# Sequence changes in a minibinder against an STM3941 family protein

The target was an STM3941 family protein from Cytophagales.

Target sequence: MTIDQDGITDNSNATSVGLIEWGDITDIGTVQVASTKILMLETDKPDKYIEQAKNGISKRAMKANHKMYGSPLSIISNSLKIKYDDLEKLIREEFEKRKKKKRHHIE

Starting binder sequence: GPNYSIAFLRSAFLDKNGEPKPPEGVELNAAHRAVYRELERRIDAGDDDEAELDRLIRLLQVIEAYLAQQ

Structure prediction before any mutation:
Amino acid sequence: MTIDQDGITDNSNATSVGLIEWGDITDIGTVQVASTKILMLETDKPDKYIEQAKNGISKRAMKANHKMYGSPLSIISNSLKIKYDDLEKLIREEFEKRKKKKRHHIE
Amino acid sequence: GPNYSIAFLRSAFLDKNGEPKPPEGVELNAAHRAVYRELERRIDAGDDDEAELDRLIRLLQVIEAYLAQQ
């Protein structure tokens, strides 16, 4: 997984989204499946990610997540060999830094 | 390695209410491969049974959640 100026790139699973751009993230949440915490990235552009999916399985997974959890954008922390709390903290800190920058440009 | 049917994997990973349960005696990588290949086959064939595709995706995600716990 890569976290940089463009966004979050996750290709760790067969159902992973790929590149998730910072400007497309509106909020961060959590869901659980089988006692596994999954990081959910809310977006105002769900169809963009569904249509640019890397393959048919990734596309179907994003559609299912959108229907079930309200967003196509998810990251499973345990497949990344990192604790969920550490990953969530890192991503929230980066999101808040870039939200500040976006807010400055609007004002 | 093992060649699991989809019907067996549903009963192994889901309880009677459709909620995830820990599988017993199942090789998780083989289970994941079996569901992934069935999804590939259906999508490549243009299968439009949205409900069944959603159920297979859910099953794949449950298996991935248990793989992540290893």
């Amino acid at each position: 997984m890569t976290i940089d100026q463009d966004g979050i790139t996750d290709n760790s699973n067969a159902t992973s989204v790929g590149l998730i751009e910072w400007g497309d993230i509106t909020d961060i949440g959590t869901v659980q499946v089988a006692s596994t915490k999954i990081l959910m990235l809310e977006t105002d552009k769900p169809d963009k990610y569904i249509e640019q999916a890397k393959n048919g399985i990734s596309k179907r997974a994003m559609k299912a997540n959108h229907k079930m959890y309200g967003s196509p954008l998810s990251i499973i922390s345990n497949s990344l060999k990192i604790k969920y709390d550490d990953l969530e903290k890192l991503i929230r800190e980066e999101f808040e830094k870039r939200k500040k920058k976006k807010r400055h440009h609007i004002e | 390695g093992p060649n699991y049917s989809i019907a067996f994997l549903r009963s192994a990973f889901l309880d009677k209410n459709g909620e995830p349960k820990p599988p017993e005696g199942v090789e998780l990588n083989a289970a994941h491969r079996a569901v992934y290949r069935e999804l590939e086959r259906r999508i490549d064939a243009g299968d439009d049974d949205e409900a069944e595709l959603d159920r297979l995706i859910r099953l794949l995600q449950v298996i991935e959640a248990y793989l992540a716990q290893q």

All structures and all effects of sequence changes described here were inferred from computational predictions, and none was measured.

## The contacts around target I57 and R60

The first round made L39F+L53R in the binder, where L39 on helix 2 had rested against target I57, and L53 on helix 3 against target R60. The pair was predicted to leave the binder holding the target far less tightly, and the starting design was retained. No reliable pose emerged. An arginine beside target R60 may have been repelled, although neither change was tested alone.

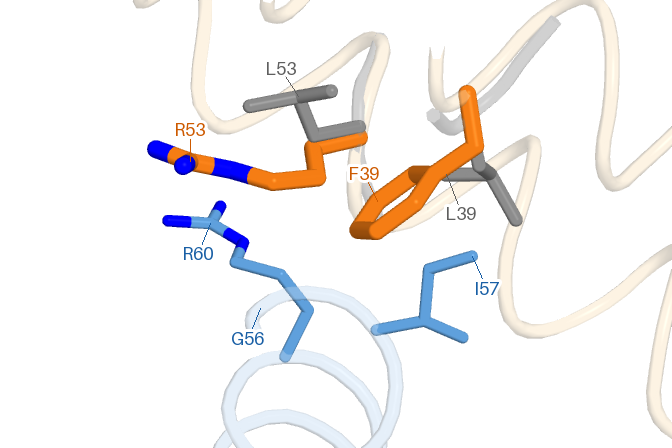
L39F+L53R, laid onto the earlier pose near target G56, I57 and R60, with old side chains gray, new ones orange and target residues blue. Each close-up shows one of several predicted models, with close polar atoms joined by dashes; some don't hold up in repeat predictions, and the text doesn't count them.

The second round, E50P, replaced a helix 3 glutamate that formed a salt bridge with target R60. The predicted verdict was strongly detrimental. Proline offered R60 a backbone hydrogen bond but no charge, and binder I43 and Q69 lost their contacts with target G56 and A34, respectively. Removing the acid probably mattered, as may proline's constraint on the backbone.

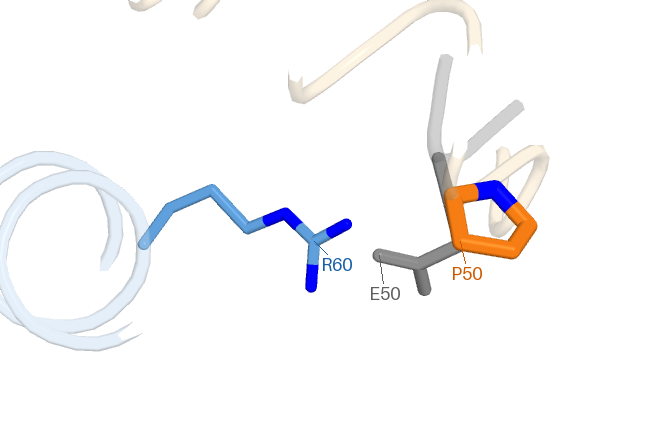
E50P beside target R60.

The third round made I6V in helix 1, at a residue with no persistent target contact. The variant was predicted to perform on par with the best design so far and was not kept. Valine also stayed clear of the target, which presumably explained the tolerance.

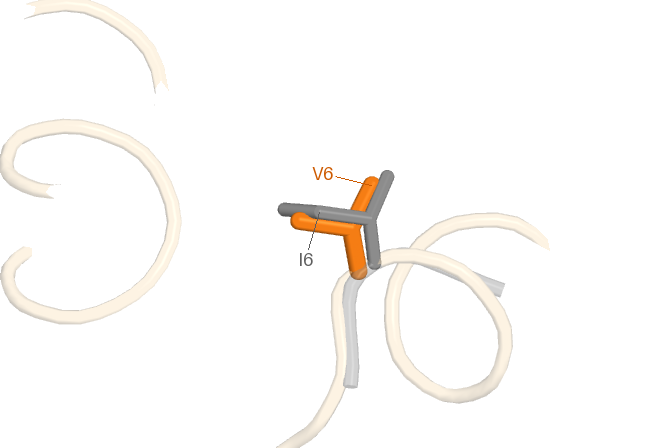
I6V, with no target residue near enough to show.

The fourth round combined Y36F+D54S+E64K. Binder Y36 had lain against target A14 and I57, D54 had formed salt bridges with target R60 and K67, and E64 had hydrogen-bonded to target T15. The computed outcome was a large loss of binding, and no dependable pose was found. Removing acids and adding a lysine may have suited this basic surface poorly, but the loss of the tyrosine hydroxyl could also have contributed.

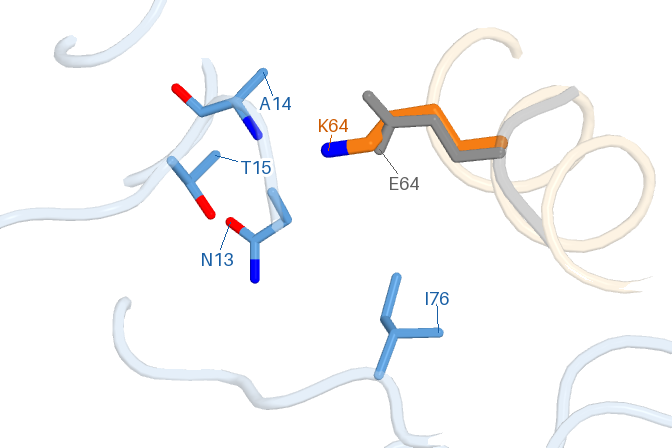
E64K near target N13, A14, T15 and I76.

The fifth round, Y36I+E50Y+I57V, altered the binder's tyrosine against target A14 and I57, its glutamate paired with target R60, and its own I57, which lay on target R60 and A61. These changes seemed to diminish predicted affinity greatly, again leaving the pose uncertain. Smaller hydrophobic side chains and the missing acid were both plausible causes.

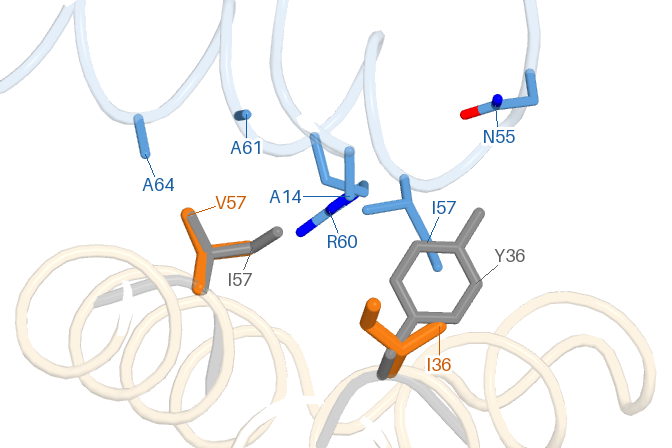
I57V and Y36I, laid onto the earlier pose near target A14, N55, I57, R60, A61 and A64.

## The far end of helix 3 and the target's strands

The sixth round made L39F+Y66F+A68Q, at binder residues that had touched target I57, A34 and N78, respectively. The variant was predicted to bind less tightly and was set aside. Binder F39 reached target I57 and R60, F66 stayed on target A34, and Q68 met target I76 and hydrogen-bonded to the backbone of K37 and S77. However, binder I43 came away from target G56 and I57, perhaps displaced by the larger F39. Because a pose survived here, the first round's result more likely involved L53R.

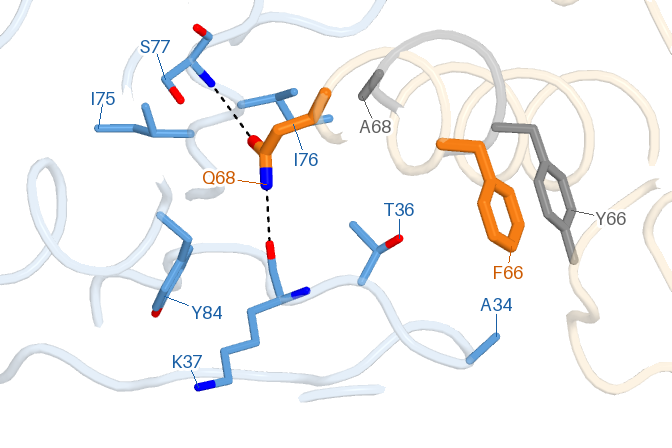
A68Q and Y66F among target A34, T36, K37, I75, I76, S77 and Y84.

In the seventh round, L60N+A65M, binder L60 had only grazed target T15 and I57, while A65 had sat on target V33 and made a backbone hydrogen bond to T36. The pair was judged detrimental in the prediction. M65 lay against target V33 and T36 without that bond, and N60 merely brushed target I57. Binder Y36, D54 and Y66 lost target A14, K67 and A34, respectively, suggesting that methionine's bulk or asparagine's polarity had shifted the binder.

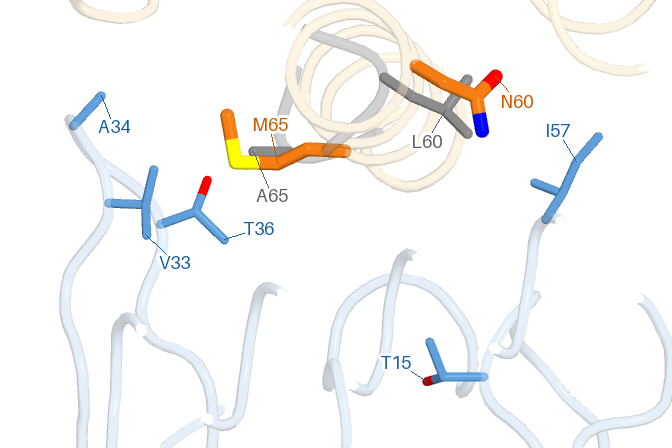
A65M and L60N near target T15, V33, A34, T36 and I57.

The eighth round made I43S+R58W+Q69W. Binder I43 had covered target G56 and I57, R58 had skimmed target M68, and Q69 had hydrogen-bonded to target T36 and the A34 backbone. The variant was modelled as performing far worse than the best design so far. S43 had no lasting contact, while W58 lay on target V33 and W69 on target S35. The tryptophans apparently could not make up for the lost packing and hydrogen bonds.

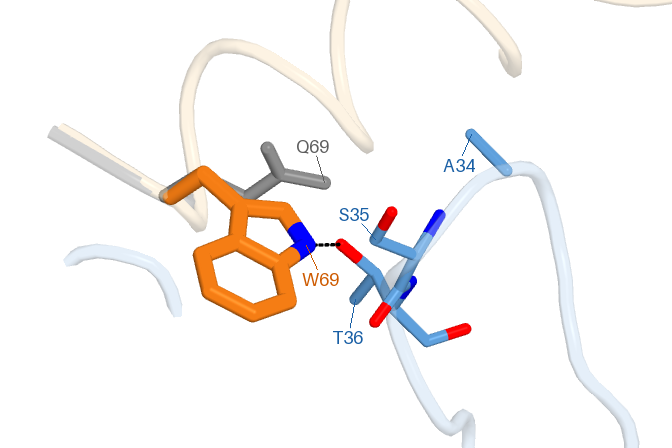
Q69W beside target A34, S35 and T36.

## The amino terminus and the middle of helix 3

The ninth round, G1P, changed the binder's first residue, which made no regular contact with the target. The predicted outcome was no real change in binding, and glycine was retained. Proline was likewise out of contact. Binder A68 gained a backbone hydrogen bond to target N78 and Y36 lost target A14, with no evident net effect.

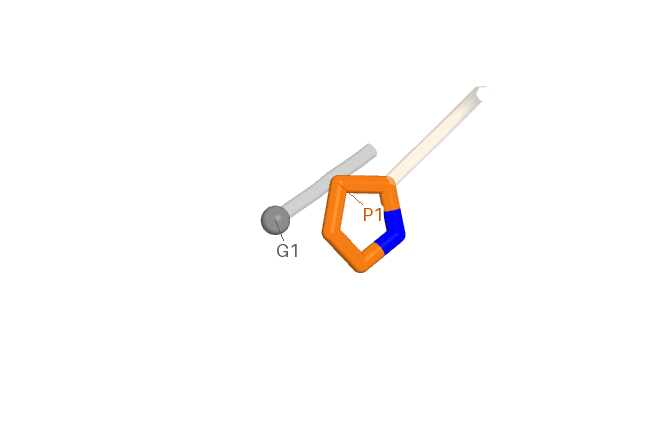
G1P, with no target residue close enough to be drawn.

The tenth round made D54N+V62L, replacing the binder's salt-bridge partner for target R60 and K67 and a valine at the edge of target V33. The pair seemed to leave predicted affinity intact and was not adopted. N54 had no stable contact, and L62 only grazed target V33 and A34. The salt bridges at position 54 thus appeared dispensable, unless leucine compensated for them.

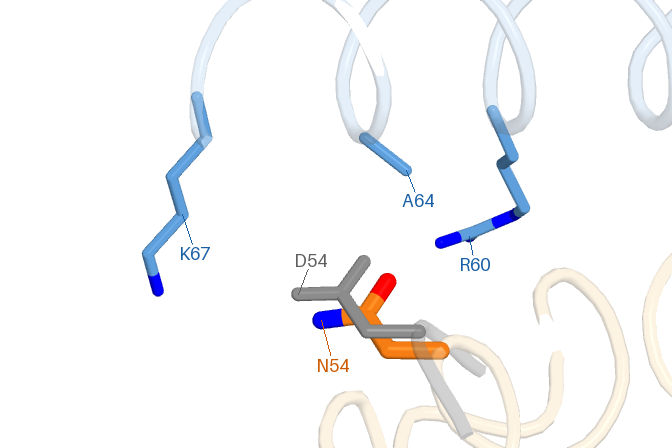
D54N near target R60, A64 and K67.

The eleventh round, E50D+R58Q, changed the binder's glutamate paired with target R60 and its arginine that skimmed target M68. The binder was now expected to hold the target more tightly, and this became the best design so far. D50 kept the salt bridge and added a backbone hydrogen bond to R60, while Q58 settled against M68. The shorter acid may have drawn R60 closer, and removing a positive charge may have suited the basic target helix, but the effects could not be separated.

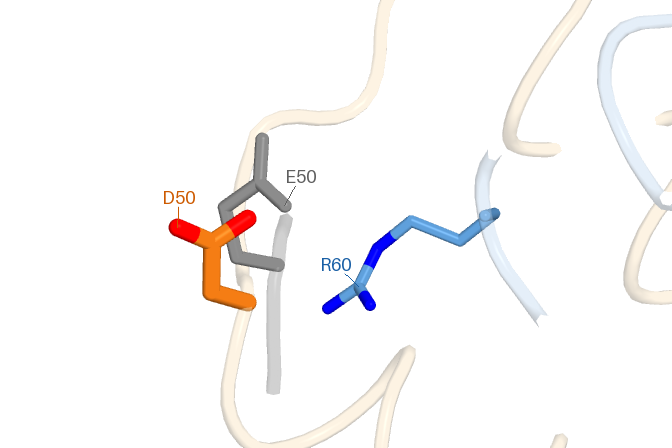
E50D beside target R60.

## Helix 2 and the polar face of helix 3

The twelfth round made E40I, at a helix 2 glutamate that touched target I57 in the new best design. The computed verdict was heavily detrimental. Isoleucine touched the same residue, while the distant binder A65 and A68 lost target T36 and I76. The contacts did not explain so large an effect, though losing a negative charge near a basic surface may have contributed.

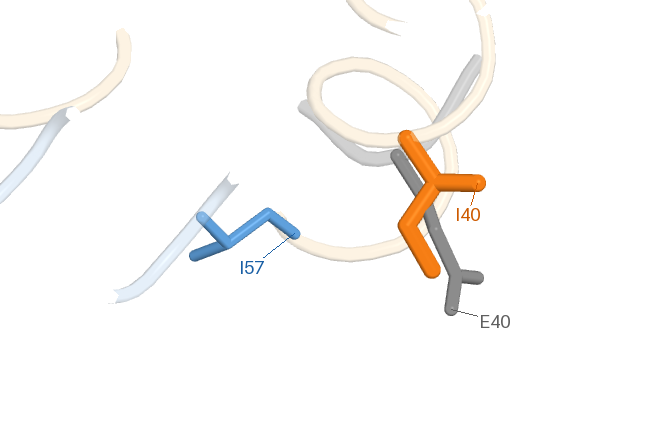
E40I beside target I57.

The thirteenth round, D44A, replaced another helix 2 acid, one without sustained target contact. The variant was predicted to perform level with the best design so far and was not kept. Alanine made no contact either, suggesting that acids away from the interface mattered little.

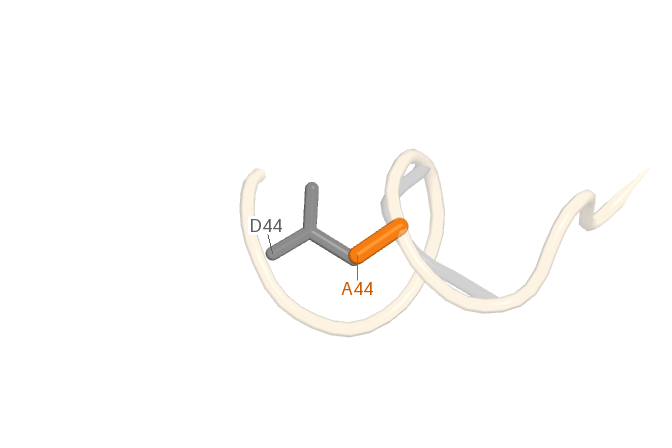
D44A, with no target residue within drawing distance.

The fourteenth round made I43Q+A68F. Binder I43 had lain on target G56, I57 and R60, and A68 on target I76 and N78. The modelled outcome was a large loss of binding. Q43 still touched target G56 and I57, and F68 kept alanine's partners, adding hydrogen bonds that involved backbone atoms at target I57 and N78, respectively. However, binder D50 lost its backbone bond to target R60, and binder I57 and A65 left target A64 and T36. A polar group on a hydrophobic patch, or a ring in alanine's place, may have unseated helix 3.

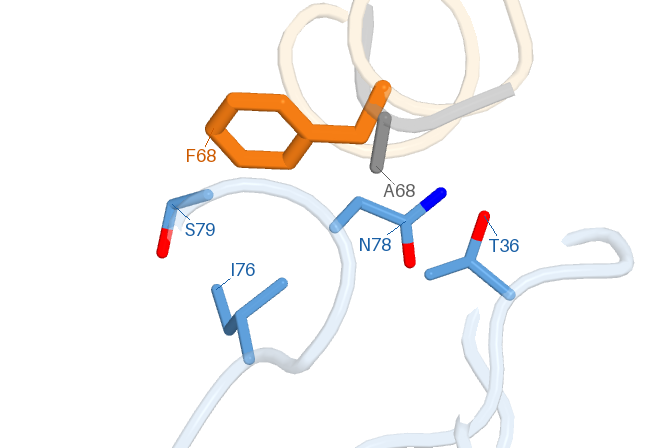
A68F near target T36, I76, N78 and S79.

In the fifteenth round, Q58F+Q61K+E64Q, binder Q58 had rested on target M68, Q61 had hydrogen-bonded to target N65, and E64 had lightly touched target I76. The changes seemed to diminish predicted affinity and were discarded. F58 only brushed target M68 and Y69, K61 kept the N65 bond while reaching target V33 and Y69, and Q64 lost contact. Binder L39, A65 and A68 also lost packing, so a poorer fit or the more positive charge could have been responsible.

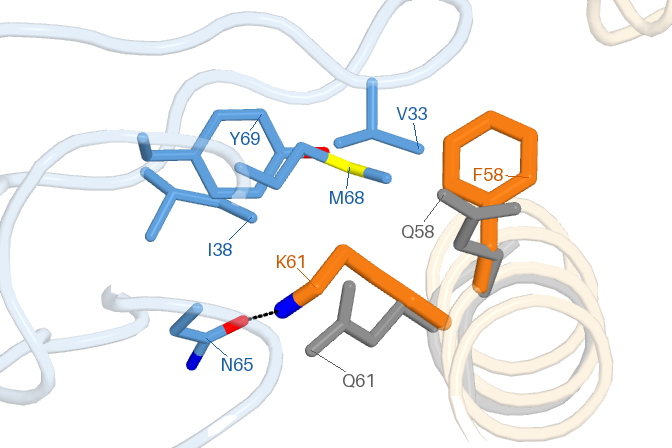
Q61K and Q58F near target V33, I38, N65, M68 and Y69.

The sixteenth round tested E64K alone, at the binder glutamate bordering target I76. The variant was predicted to bind just as tightly, and glutamate was retained. Lysine made no lasting contact, and binder I57, A65 and A68 lost some packing without apparent cost. This suggested that E64K alone had not caused the fourth round's result, although the background differed.

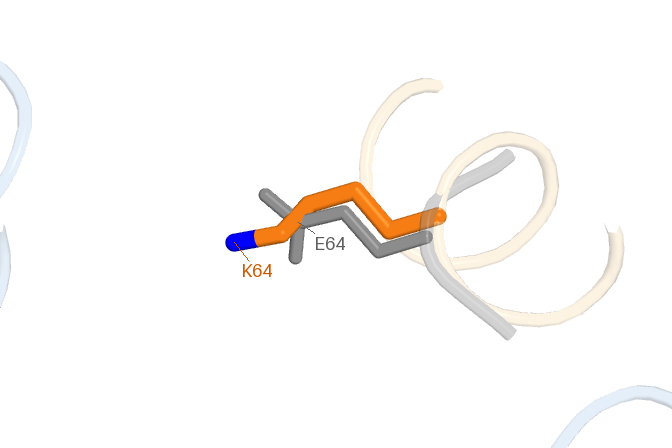
E64K, with no target residue near enough to appear.

## The target loop at A34 and S35

The seventeenth round made P22K+V62A+Y66L. Binder P22, in a loop, had no consistent contact, V62 had grazed target V33, and Y66 had lain on target A34. The prediction rated the combination beneficial, and it was carried forward. K22 brushed target S35, A62 lightly met target V33, A34 and T36, and L66 rested on T36. Binder L60 and Q61 gained target T15 and D54 gained target A64, although A65 and A68 lost contacts. Smaller side chains may have let helix 3 settle differently, but no single change could be credited.

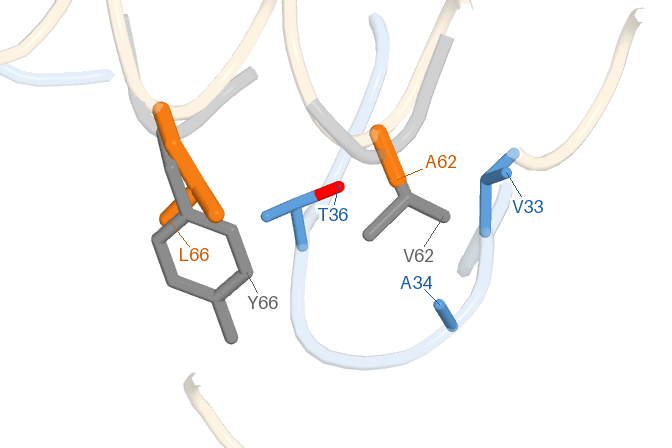
Y66L and V62A near target V33, A34 and T36, with the old binder laid onto the new pose.

The eighteenth round, L14F, changed a binder loop residue with no persistent target contact. The variant was predicted to outperform the best design so far and was adopted. F14 lay against target A34, and binder P20 gained target S35. The larger ring probably spanned a gap that leucine could not.

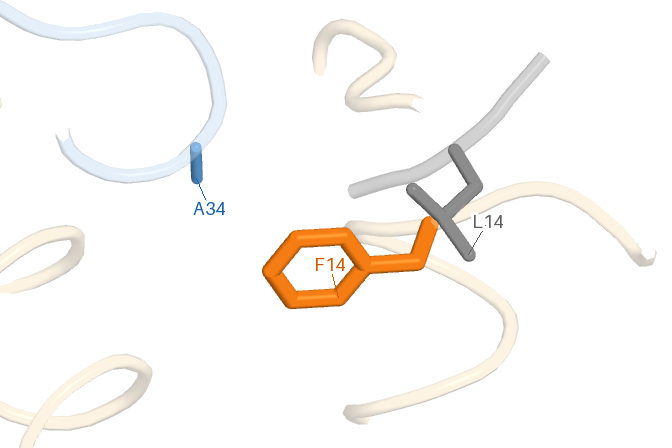
L14F beside target A34.

## The complex and the target's preferences

The best design overall carried L14F+P22K+E50D+R58Q+V62A+Y66L. It was predicted to bind far better than the starting design, with a confidently modelled interface.

Final binder sequence: GPNYSIAFLRSAFFDKNGEPKKPEGVELNAAHRAVYRELERRIDAGDDDDAELDRLIQLLQAIEALLAQQ

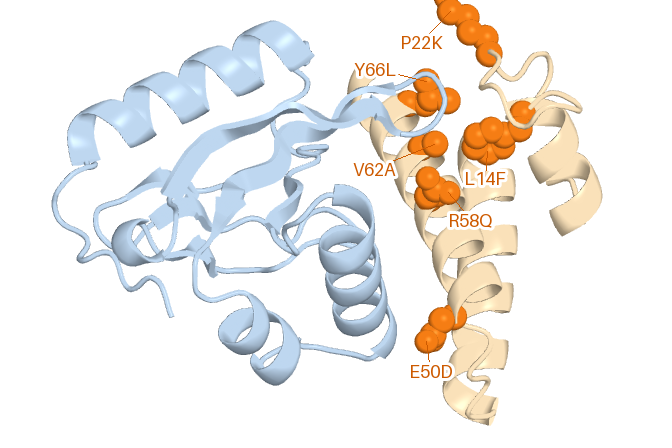
The final complex, with the target pale blue, the binder pale orange and side chains that differ from the start as orange spheres.

The predictions favored an acid at binder position 50 facing target R60, with aspartate in the best design. Around target I57 and R60, they favored keeping the largely hydrophobic side chains of binder Y36, L39, I43, L53 and I57, along with E40. Binder D54 paired with target R60 and K67 but appeared replaceable.

Further along helix 3, the favored design used polar residues: Q58 against target M68 and Y69, Q61 bonded to target N65, and E64 bonded to target A14 and T15, although position 64 had tolerated lysine earlier. Near the target's strands it had small residues at 62, 65 and 68, with L66 on target T36. An aromatic ring at binder position 14 and P20 covered the target loop at A34 and S35.

The predictions disfavored isoleucine at binder position 40 and proline at 50. On the less certain evidence of combined changes, they also disfavored polar residues at 43, arginine at 53, and bulky side chains at 39, 65 and 68. New hydrogen bonds or contacts were no guarantee of improvement, particularly when existing packing was lost with them.